# Reading a minibinder's interface with a cupin barrel

Our target is a Cupin 2 conserved barrel domain-containing protein from the flowering plants of Mesangiospermae, and the sequence may represent a single domain of it. The site is made mostly of beta strands: one near the N-terminus offers its backbone for pairing, and beside it lies a largely hydrophobic surface.

Here is the target: MKEVEVWLQTFGPDQKTPIHRHSCEEFFVVLKGKGTLLLGSSSLKYPGEPQEIPIFQNSTFSVRGNDPHQVWNSDEHEDLQVLVTISHPPVKIFIYNDWSMPHTAAKLKFPSYWDEDCLPAPKDEL

And here is our starting minibinder, 65 residues long: SENEELEKMSIEELAKLLVELVYELMKKRGVYPEYSSYKLGNDDKPFTKEQLIDVIRILRNLIKQ

A model of the two together, with the target as the first chain:
């Protein structure tokens, strides 16, 4: 069975996702507002200097699996609202402190509905 | 009219339509995920009917152009 998730996400002025990677691909539709997509490289040891791509109402774009990325409402005044479709949703998300951090140093986090106060210790897996 | 049709639909019907439209848009953009089920989420809040209708209208417009 193949499942997709479709999320409506709203970012206030200057709000941003973490710099992160995951194995699934994502498709974005910008519904309202404008901002910046930051893309790093998955093919080097580090994400590198990110490419900064303007995004705006009616923009559509995809993020490849394992590409480090960040969505940023770089506008000072209005909300950025996006519709995100996630194919094969991951259970593992890797978070970077900055764009110069090696991929191997990125910290494992579960999806956003799992916060650290509610997560049990990691379990043995087969 | 389109608004009248959408206003008559239930929230569940609108959610299904939204997902079908996003899938159609993805195919037009050359993105072809296969799926047999879906989840629809809105940060930590339930969707309102107005939100669903607004998104549906935007998706239909993008599919046309």
């Amino acid at each position: 069975m193949k499942e997709v998730e479709v999320w409506l996400q709203t970012f206030g002025p200057d709000q941003k996702t973490p710099i992160h990677r995951h194995s699934c691909e994502e498709f974005f539709v910008v519904l309202k507002g404008k901002g910046t997509l930051l893309l790093g490289s998955s093919s080097l040891k580090y994400p590198g200097e990110p490419q900064e791509i303007p995004i705006f109402q009616n923009s559509t774009f995809s993020v490849r699996g394992n590409d480090p990325h960040q969505v940023w409402n770089s506008d000072e005044h209005e909300d950025l609202q996006v519709l995100v479709t996630i194919s094969h949703p991951p259970v593992k998300i890797f978070i970077y402190n900055d764009w110069s951090m090696p991929h191997t140093a990125a910290k494992l986090k579960f999806p956003s509905y799992w916060d650290e106060d509610c997560l049990p210790a990691p379990k043995d897996e087969l | 009219s389109e608004n009248e049709e959408l206003e008559k639909m239930s929230i569940e019907e609108l959610a299904k339509l939204l997902v079908e439209l996003v899938y159609e848009l993805m195919k037009k953009r050359g993105v072809y995920p296969e799926y047999s089920s879906y989840k629809l989420g809105n940060d930590d809040k339930p969707f309102t009917k107005e939100q669903l209708i607004d998104v549906i209208r935007i998706l239909r417009n993008l599919i046309k152009q």

Binder residues 36 to 43, a short strand and its flanking loops, form backbone hydrogen bonds with target Lys2, Val4, Val6 and Leu8. The binder's second helix covers target Phe27 and Thr85, while its third rests on Leu31, Asn58 and Leu83.

We compare each mutant with the best so far, which we call the working design. All structures and outcomes here come from computational prediction, with nothing measured at the bench.

## The paired strand

We begin in the binder's strand with lysine 39 to arginine, which performs about like the starting design in silico. Both residues make backbone hydrogen bonds to target Val4 and Val6, and both lie against Glu3, although arginine lets go of Glu5. Keeping the pairing and a positive charge near these acids may be enough. Lysine stays.

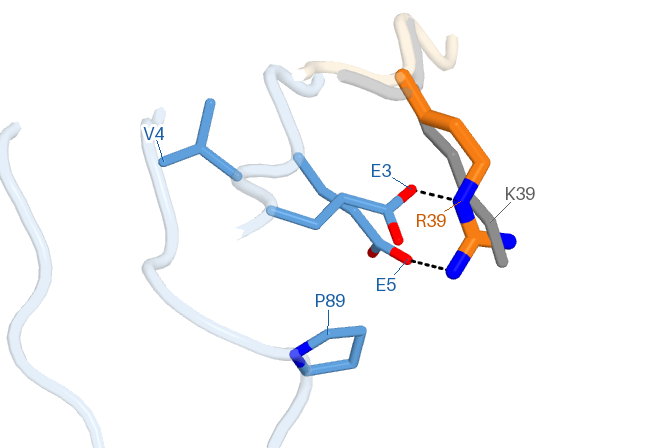
Lysine 39 to arginine, with the old side chain in gray, the new one in orange, and target Glu3, Val4, Glu5 and Pro89 in blue. Dashes in these pictures mark polar contacts in a single prediction; the text follows the consensus of the predictions, so the two can differ.

Two places back along the strand, serine 37 to tyrosine underperforms. Serine's backbone bonds to both Lys2 and Val4 of the target, whereas tyrosine keeps only the Val4 link and leans on Glu3. Binder Glu34 now reaches target Lys2, but the added contacts seem not to repay the disturbed pairing, so we keep serine.

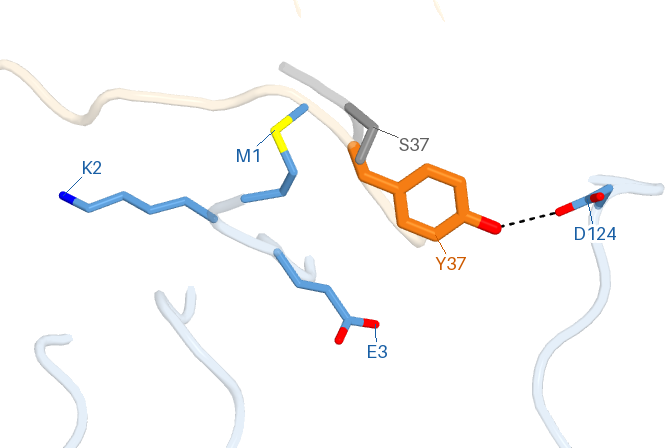
Serine 37 to tyrosine, beside target Met1, Lys2, Glu3 and Asp124.

## The helices over the sheet

In the second helix, tyrosine 23 to methionine outperforms the working design in silico. Tyrosine has no consistent partner on the target, but methionine settles against Val4, and binder Glu34 picks up target Lys2. A nonpolar side chain plausibly suits this valine better than a ring tipped with a hydroxyl. We carry Met23 forward.

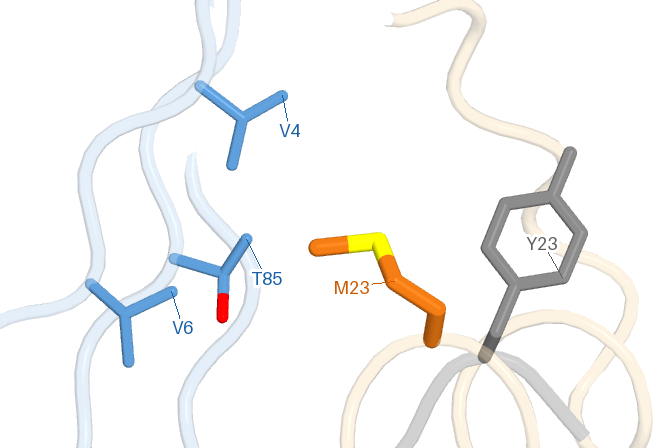
Tyrosine 23 to methionine, with target Val4, Val6 and Thr85.

Now take leucine 18 to valine in the second helix together with leucine 62 to phenylalanine in the third. The result is roughly a tie. Position 18 only grazes the target either way, while Phe62 keeps target Asn58 and adds Val29, Leu31 and Gln57.

Elsewhere, binder Val22 gains target Val6, binder Leu25 and Arg29 leave target Phe27 for Val29 and Asn58 respectively, and binder Val55 loses target Leu83. Gains and losses may cancel, and neither mutation is kept.

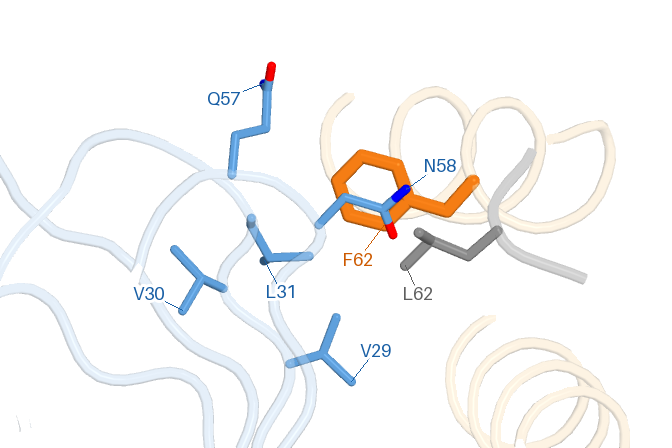
Leucine 62 to phenylalanine, among target Val29, Val30, Leu31, Gln57 and Asn58.

## The loop after the strand and the hydrophobic face

Aspartate 43 to histidine, combined with aspartate 44 to glycine, gives a mutant that outperforms the working design. In this loop, position 43 trades a backbone hydrogen bond with target Leu8 for contact with Leu119 and Pro122. Position 44, previously without a steady partner, just brushes target Tyr113, and binder Glu34 releases target Lys2.

The new contacts, the removal of negative charge near target Asp115 or a more pliable loop could each help, and we cannot divide the credit. Both mutations go forward.

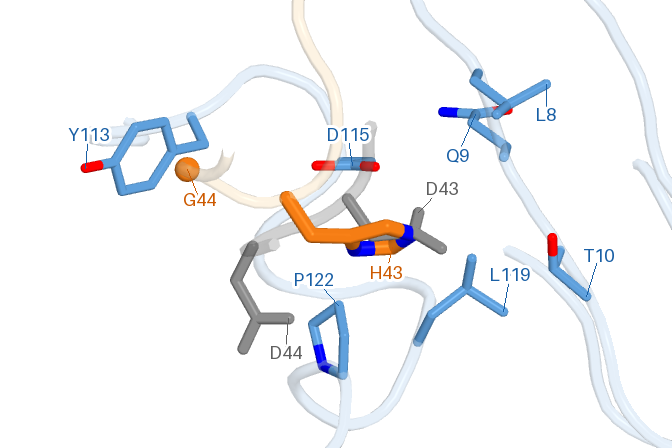
Aspartate 43 to histidine and aspartate 44 to glycine, with target Leu8, Gln9, Thr10, Tyr113, Asp115, Leu119 and Pro122.

With leucine 40 to valine in the strand and phenylalanine 47 to leucine in the loop, the binder underperforms in silico. Val40 hardly reaches target Val6, where leucine sat snugly, and Leu47 holds target Leu8 but gives up Leu83. Binder Leu25 and Arg29 again slide from target Phe27 to Val29 and Asn58, and binder Asn42 loses target Leu8. Smaller side chains probably leave this surface underfilled, though either mutation could be responsible. We drop both.

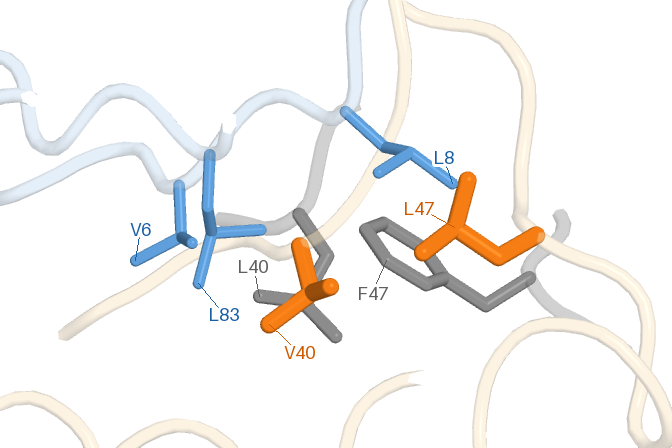
Leucine 40 to valine and phenylalanine 47 to leucine, facing target Val6, Leu8 and Leu83.

Back on the second helix, methionine 26 to histidine underperforms. Methionine spans target Phe27 and Thr85, but histidine touches only Phe27. The binder shifts on the target, its Met23 taking up Thr85 while its Leu25 and Arg29 come off Phe27. A shorter, more polar side chain appears to fit this patch less well, so methionine remains.

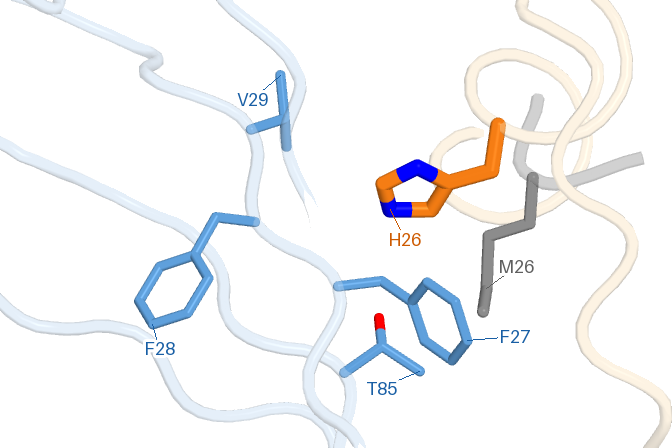
Methionine 26 to histidine, near target Phe27, Phe28, Val29 and Thr85.

What about phenylalanine 47 to glycine, on its own? It underperforms by a wide margin. The ring that covered target Leu8 and Leu83 is gone, leaving only a glancing contact with Leu126. Binder Leu18 and Val22 move onto Leu83, apparently without making up the loss. Glycine likely opens a hydrophobic gap and may loosen the loop as well. We retain Phe47.

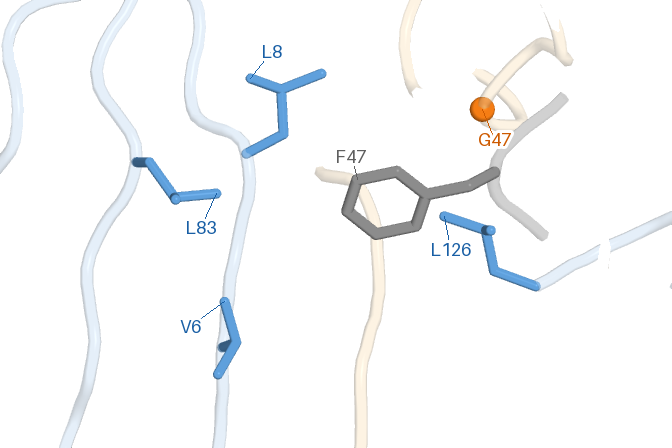
Phenylalanine 47 to glycine, with target Val6, Leu8, Leu83 and Leu126.

In the same loop, glycine 44 to isoleucine heavily underperforms in silico. A faint contact with target Tyr113 becomes a faint one with Thr10, and binder His43 even gains target Trp7, so the contacts do not explain the drop. Perhaps a beta-branched residue resists a backbone shape that glycine, and aspartate before it, can adopt. Glycine stays.

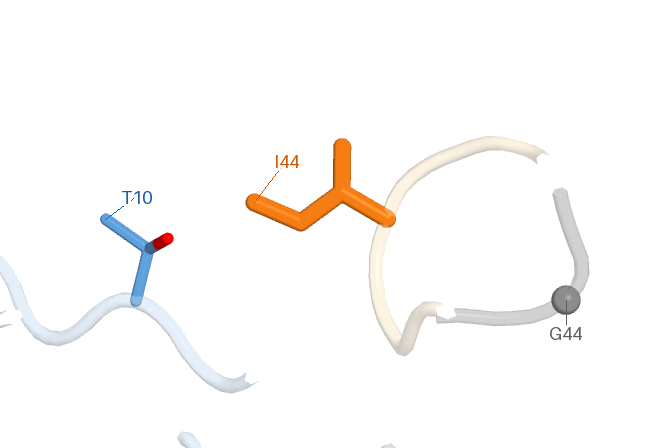
Glycine 44 to isoleucine near target Thr10, with the old binder superimposed on the new pose.

## The second helix and the loop before the strand

When we change leucine 25 to histidine in the second helix, the mutant underperforms. Leucine rests on target Phe27, whereas histidine turns to Val29 and hydrogen bonds with Asn58. Binder Arg29 also moves to Asn58, abandoning Phe27 and its hydrogen bond to target Thr60. The new polar links, even with some extra contact from the third helix, seem a poor exchange for that arrangement. We keep leucine.

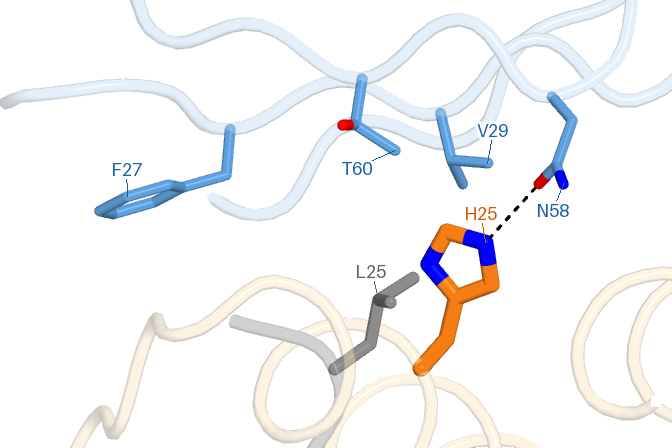
Leucine 25 to histidine, alongside target Phe27, Val29, Asn58 and Thr60.

Tyrosine 35 to glutamate, in the loop leading to the strand, underperforms the working design. Either residue touches target Val4, and binder Glu34 regains target Lys2, so no lost contact accounts for this. A charged carboxylate may simply be a poorer neighbor for valine than an aromatic ring is. The mutation is set aside.

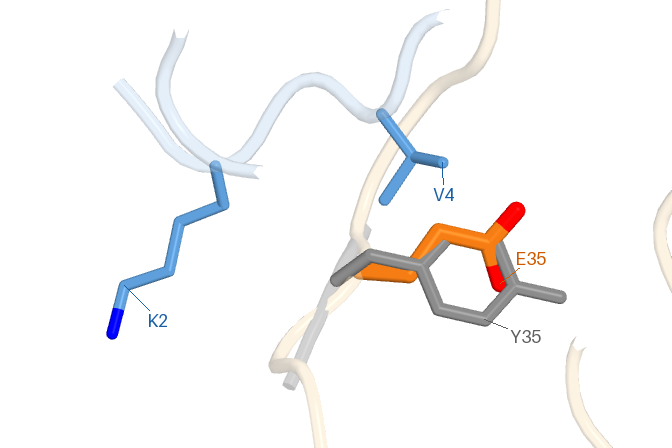
Tyrosine 35 to glutamate, next to target Lys2 and Val4.

Nearby in that loop, proline 33 to tryptophan outperforms in silico. Proline only skims target Ser87. Tryptophan spreads across Glu25, Glu26, Thr85, Ile86 and Ser87, and forms a hydrogen bond with Glu25. An indole offers both a broad surface and a hydrogen bond donor, which plausibly suits this partly polar rim. Trp33 joins the working design.

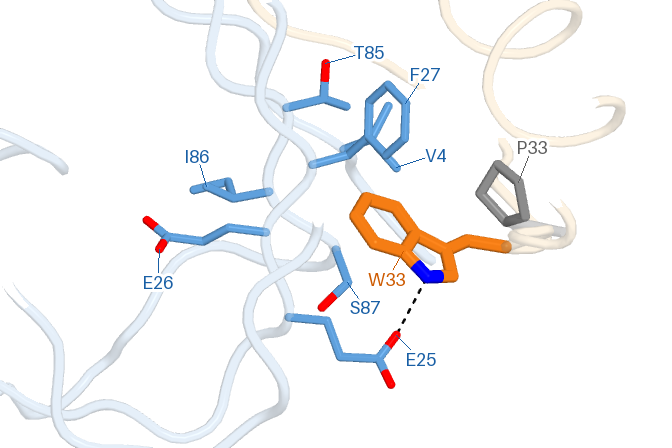
Proline 33 to tryptophan, with target Val4, Glu25, Glu26, Phe27, Thr85, Ile86 and Ser87.

## Side chains around the strand pair

In the binder's strand, tyrosine 38 to methionine underperforms. Tyrosine only lightly touches target Glu3 and Val4, and methionine actually makes fuller contact with Val4. Binder Val22 and Trp33 gain target Thr85 and Lys2 respectively, while binder Gln51 loses target Leu8. These changes give no clear explanation, though the ring might support the binder's own fold. Tyrosine is retained.

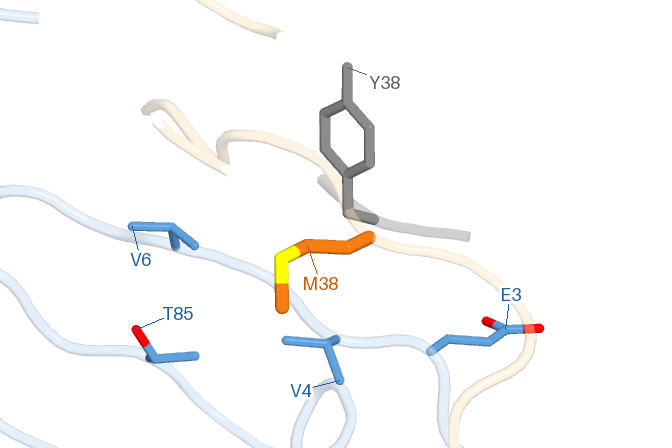
Tyrosine 38 to methionine, beside target Glu3, Val4, Val6 and Thr85.

Further along, glycine 41 to threonine comes out about level with the working design. The backbone hydrogen bonds to target Val6 and Leu8 persist, threonine meets Trp7, and binder His43 reaches target Gln9. There is evidently room for a side chain, but filling it brings no clear predicted benefit, and we stay with glycine.

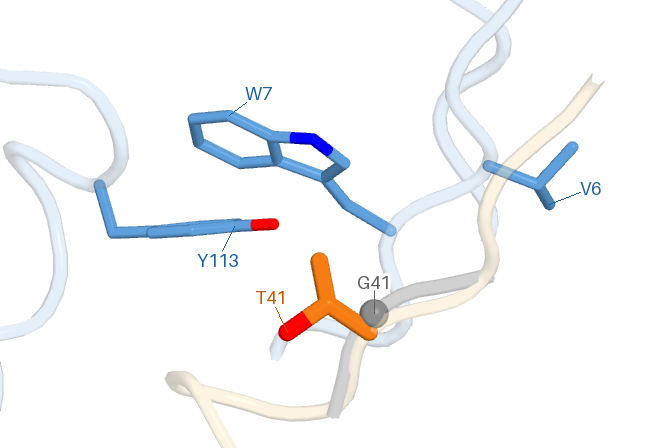
Glycine 41 to threonine, with target Val6, Trp7 and Tyr113.

Methionine 23 to phenylalanine, on the second helix, makes little difference in silico. In the current working design, methionine only grazes target Val4 and Thr85. Phenylalanine engages both, but binder Met26 loses Thr85, so one side chain may just be taking over from another. Both nonpolar residues serve, hinting that the original tyrosine's drawback is its hydroxyl. Met23 remains.

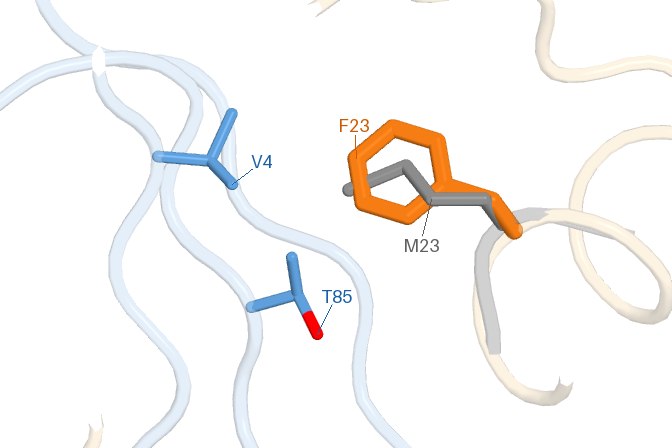
Methionine 23 to phenylalanine, facing target Val4 and Thr85.

Returning to the strand, glycine 41 to arginine performs on a par with the working design. Arginine preserves the backbone bonds to target Val6 and Leu8, lies along Glu5 and Trp7, and forms a salt bridge with Glu5. Binder Lys39 meanwhile loses Glu5, suggesting that the two positive side chains compete for one partner. We leave glycine in place.

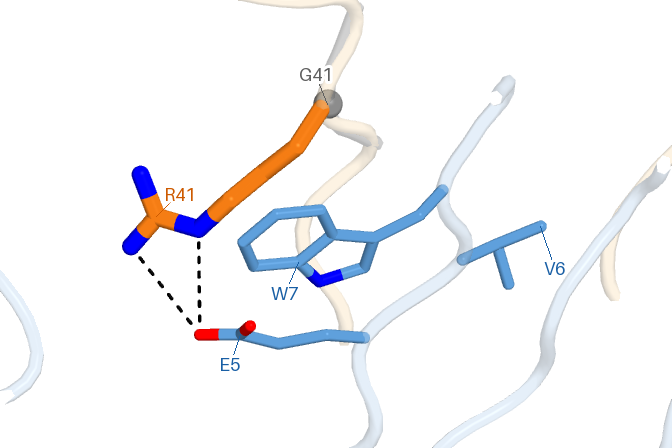
Glycine 41 to arginine, near target Glu5, Val6 and Trp7.

## The whole interface

The best design carries tyrosine 23 to methionine, proline 33 to tryptophan, aspartate 43 to histidine and aspartate 44 to glycine. It far outperforms the starting design in silico, and its interface is predicted with confidence.

Here is its sequence: SENEELEKMSIEELAKLLVELVMELMKKRGVYWEYSSYKLGNHGKPFTKEQLIDVIRILRNLIKQ

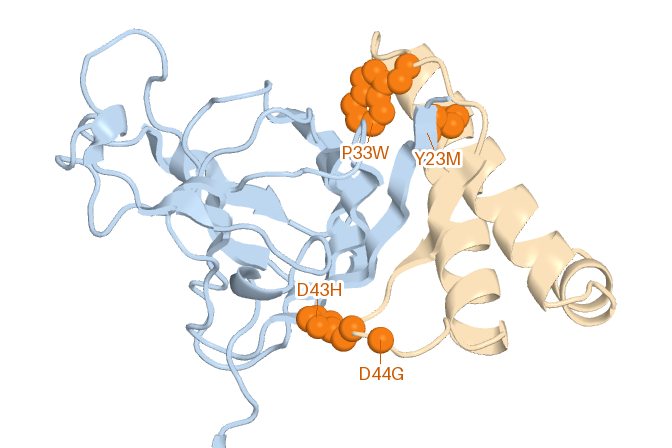
The final complex, with the target in pale blue, the binder in pale orange and the side chains that differ from the start as orange spheres.

So what does this target want? The predictions favor a binder strand paired with target Lys2, Val4, Val6 and Leu8. Along it, they prefer serine to tyrosine at 37 and tyrosine to methionine at 38. They accept lysine or arginine at 39, and glycine, threonine or arginine at 41.

They also favor generous nonpolar cover on the sheet: binder Leu25 and Met26 over target Phe27, binder Tyr35 and a methionine or phenylalanine at 23 near target Val4, and binder Phe47 on target Leu8. Binder Leu40 on target Val6 may matter too, though it is never changed alone.

At the edges, the preferred design places Trp33 against target Glu25 and residues 85 to 87, and combines Gly44 with His43, which in the final model hydrogen bonds to target Asp115 and rests on Leu119. The predictions argue against histidine at binder position 25 or 26 and glutamate at 35, and most strongly against removing the side chain at 47 or placing a bulky isoleucine at 44.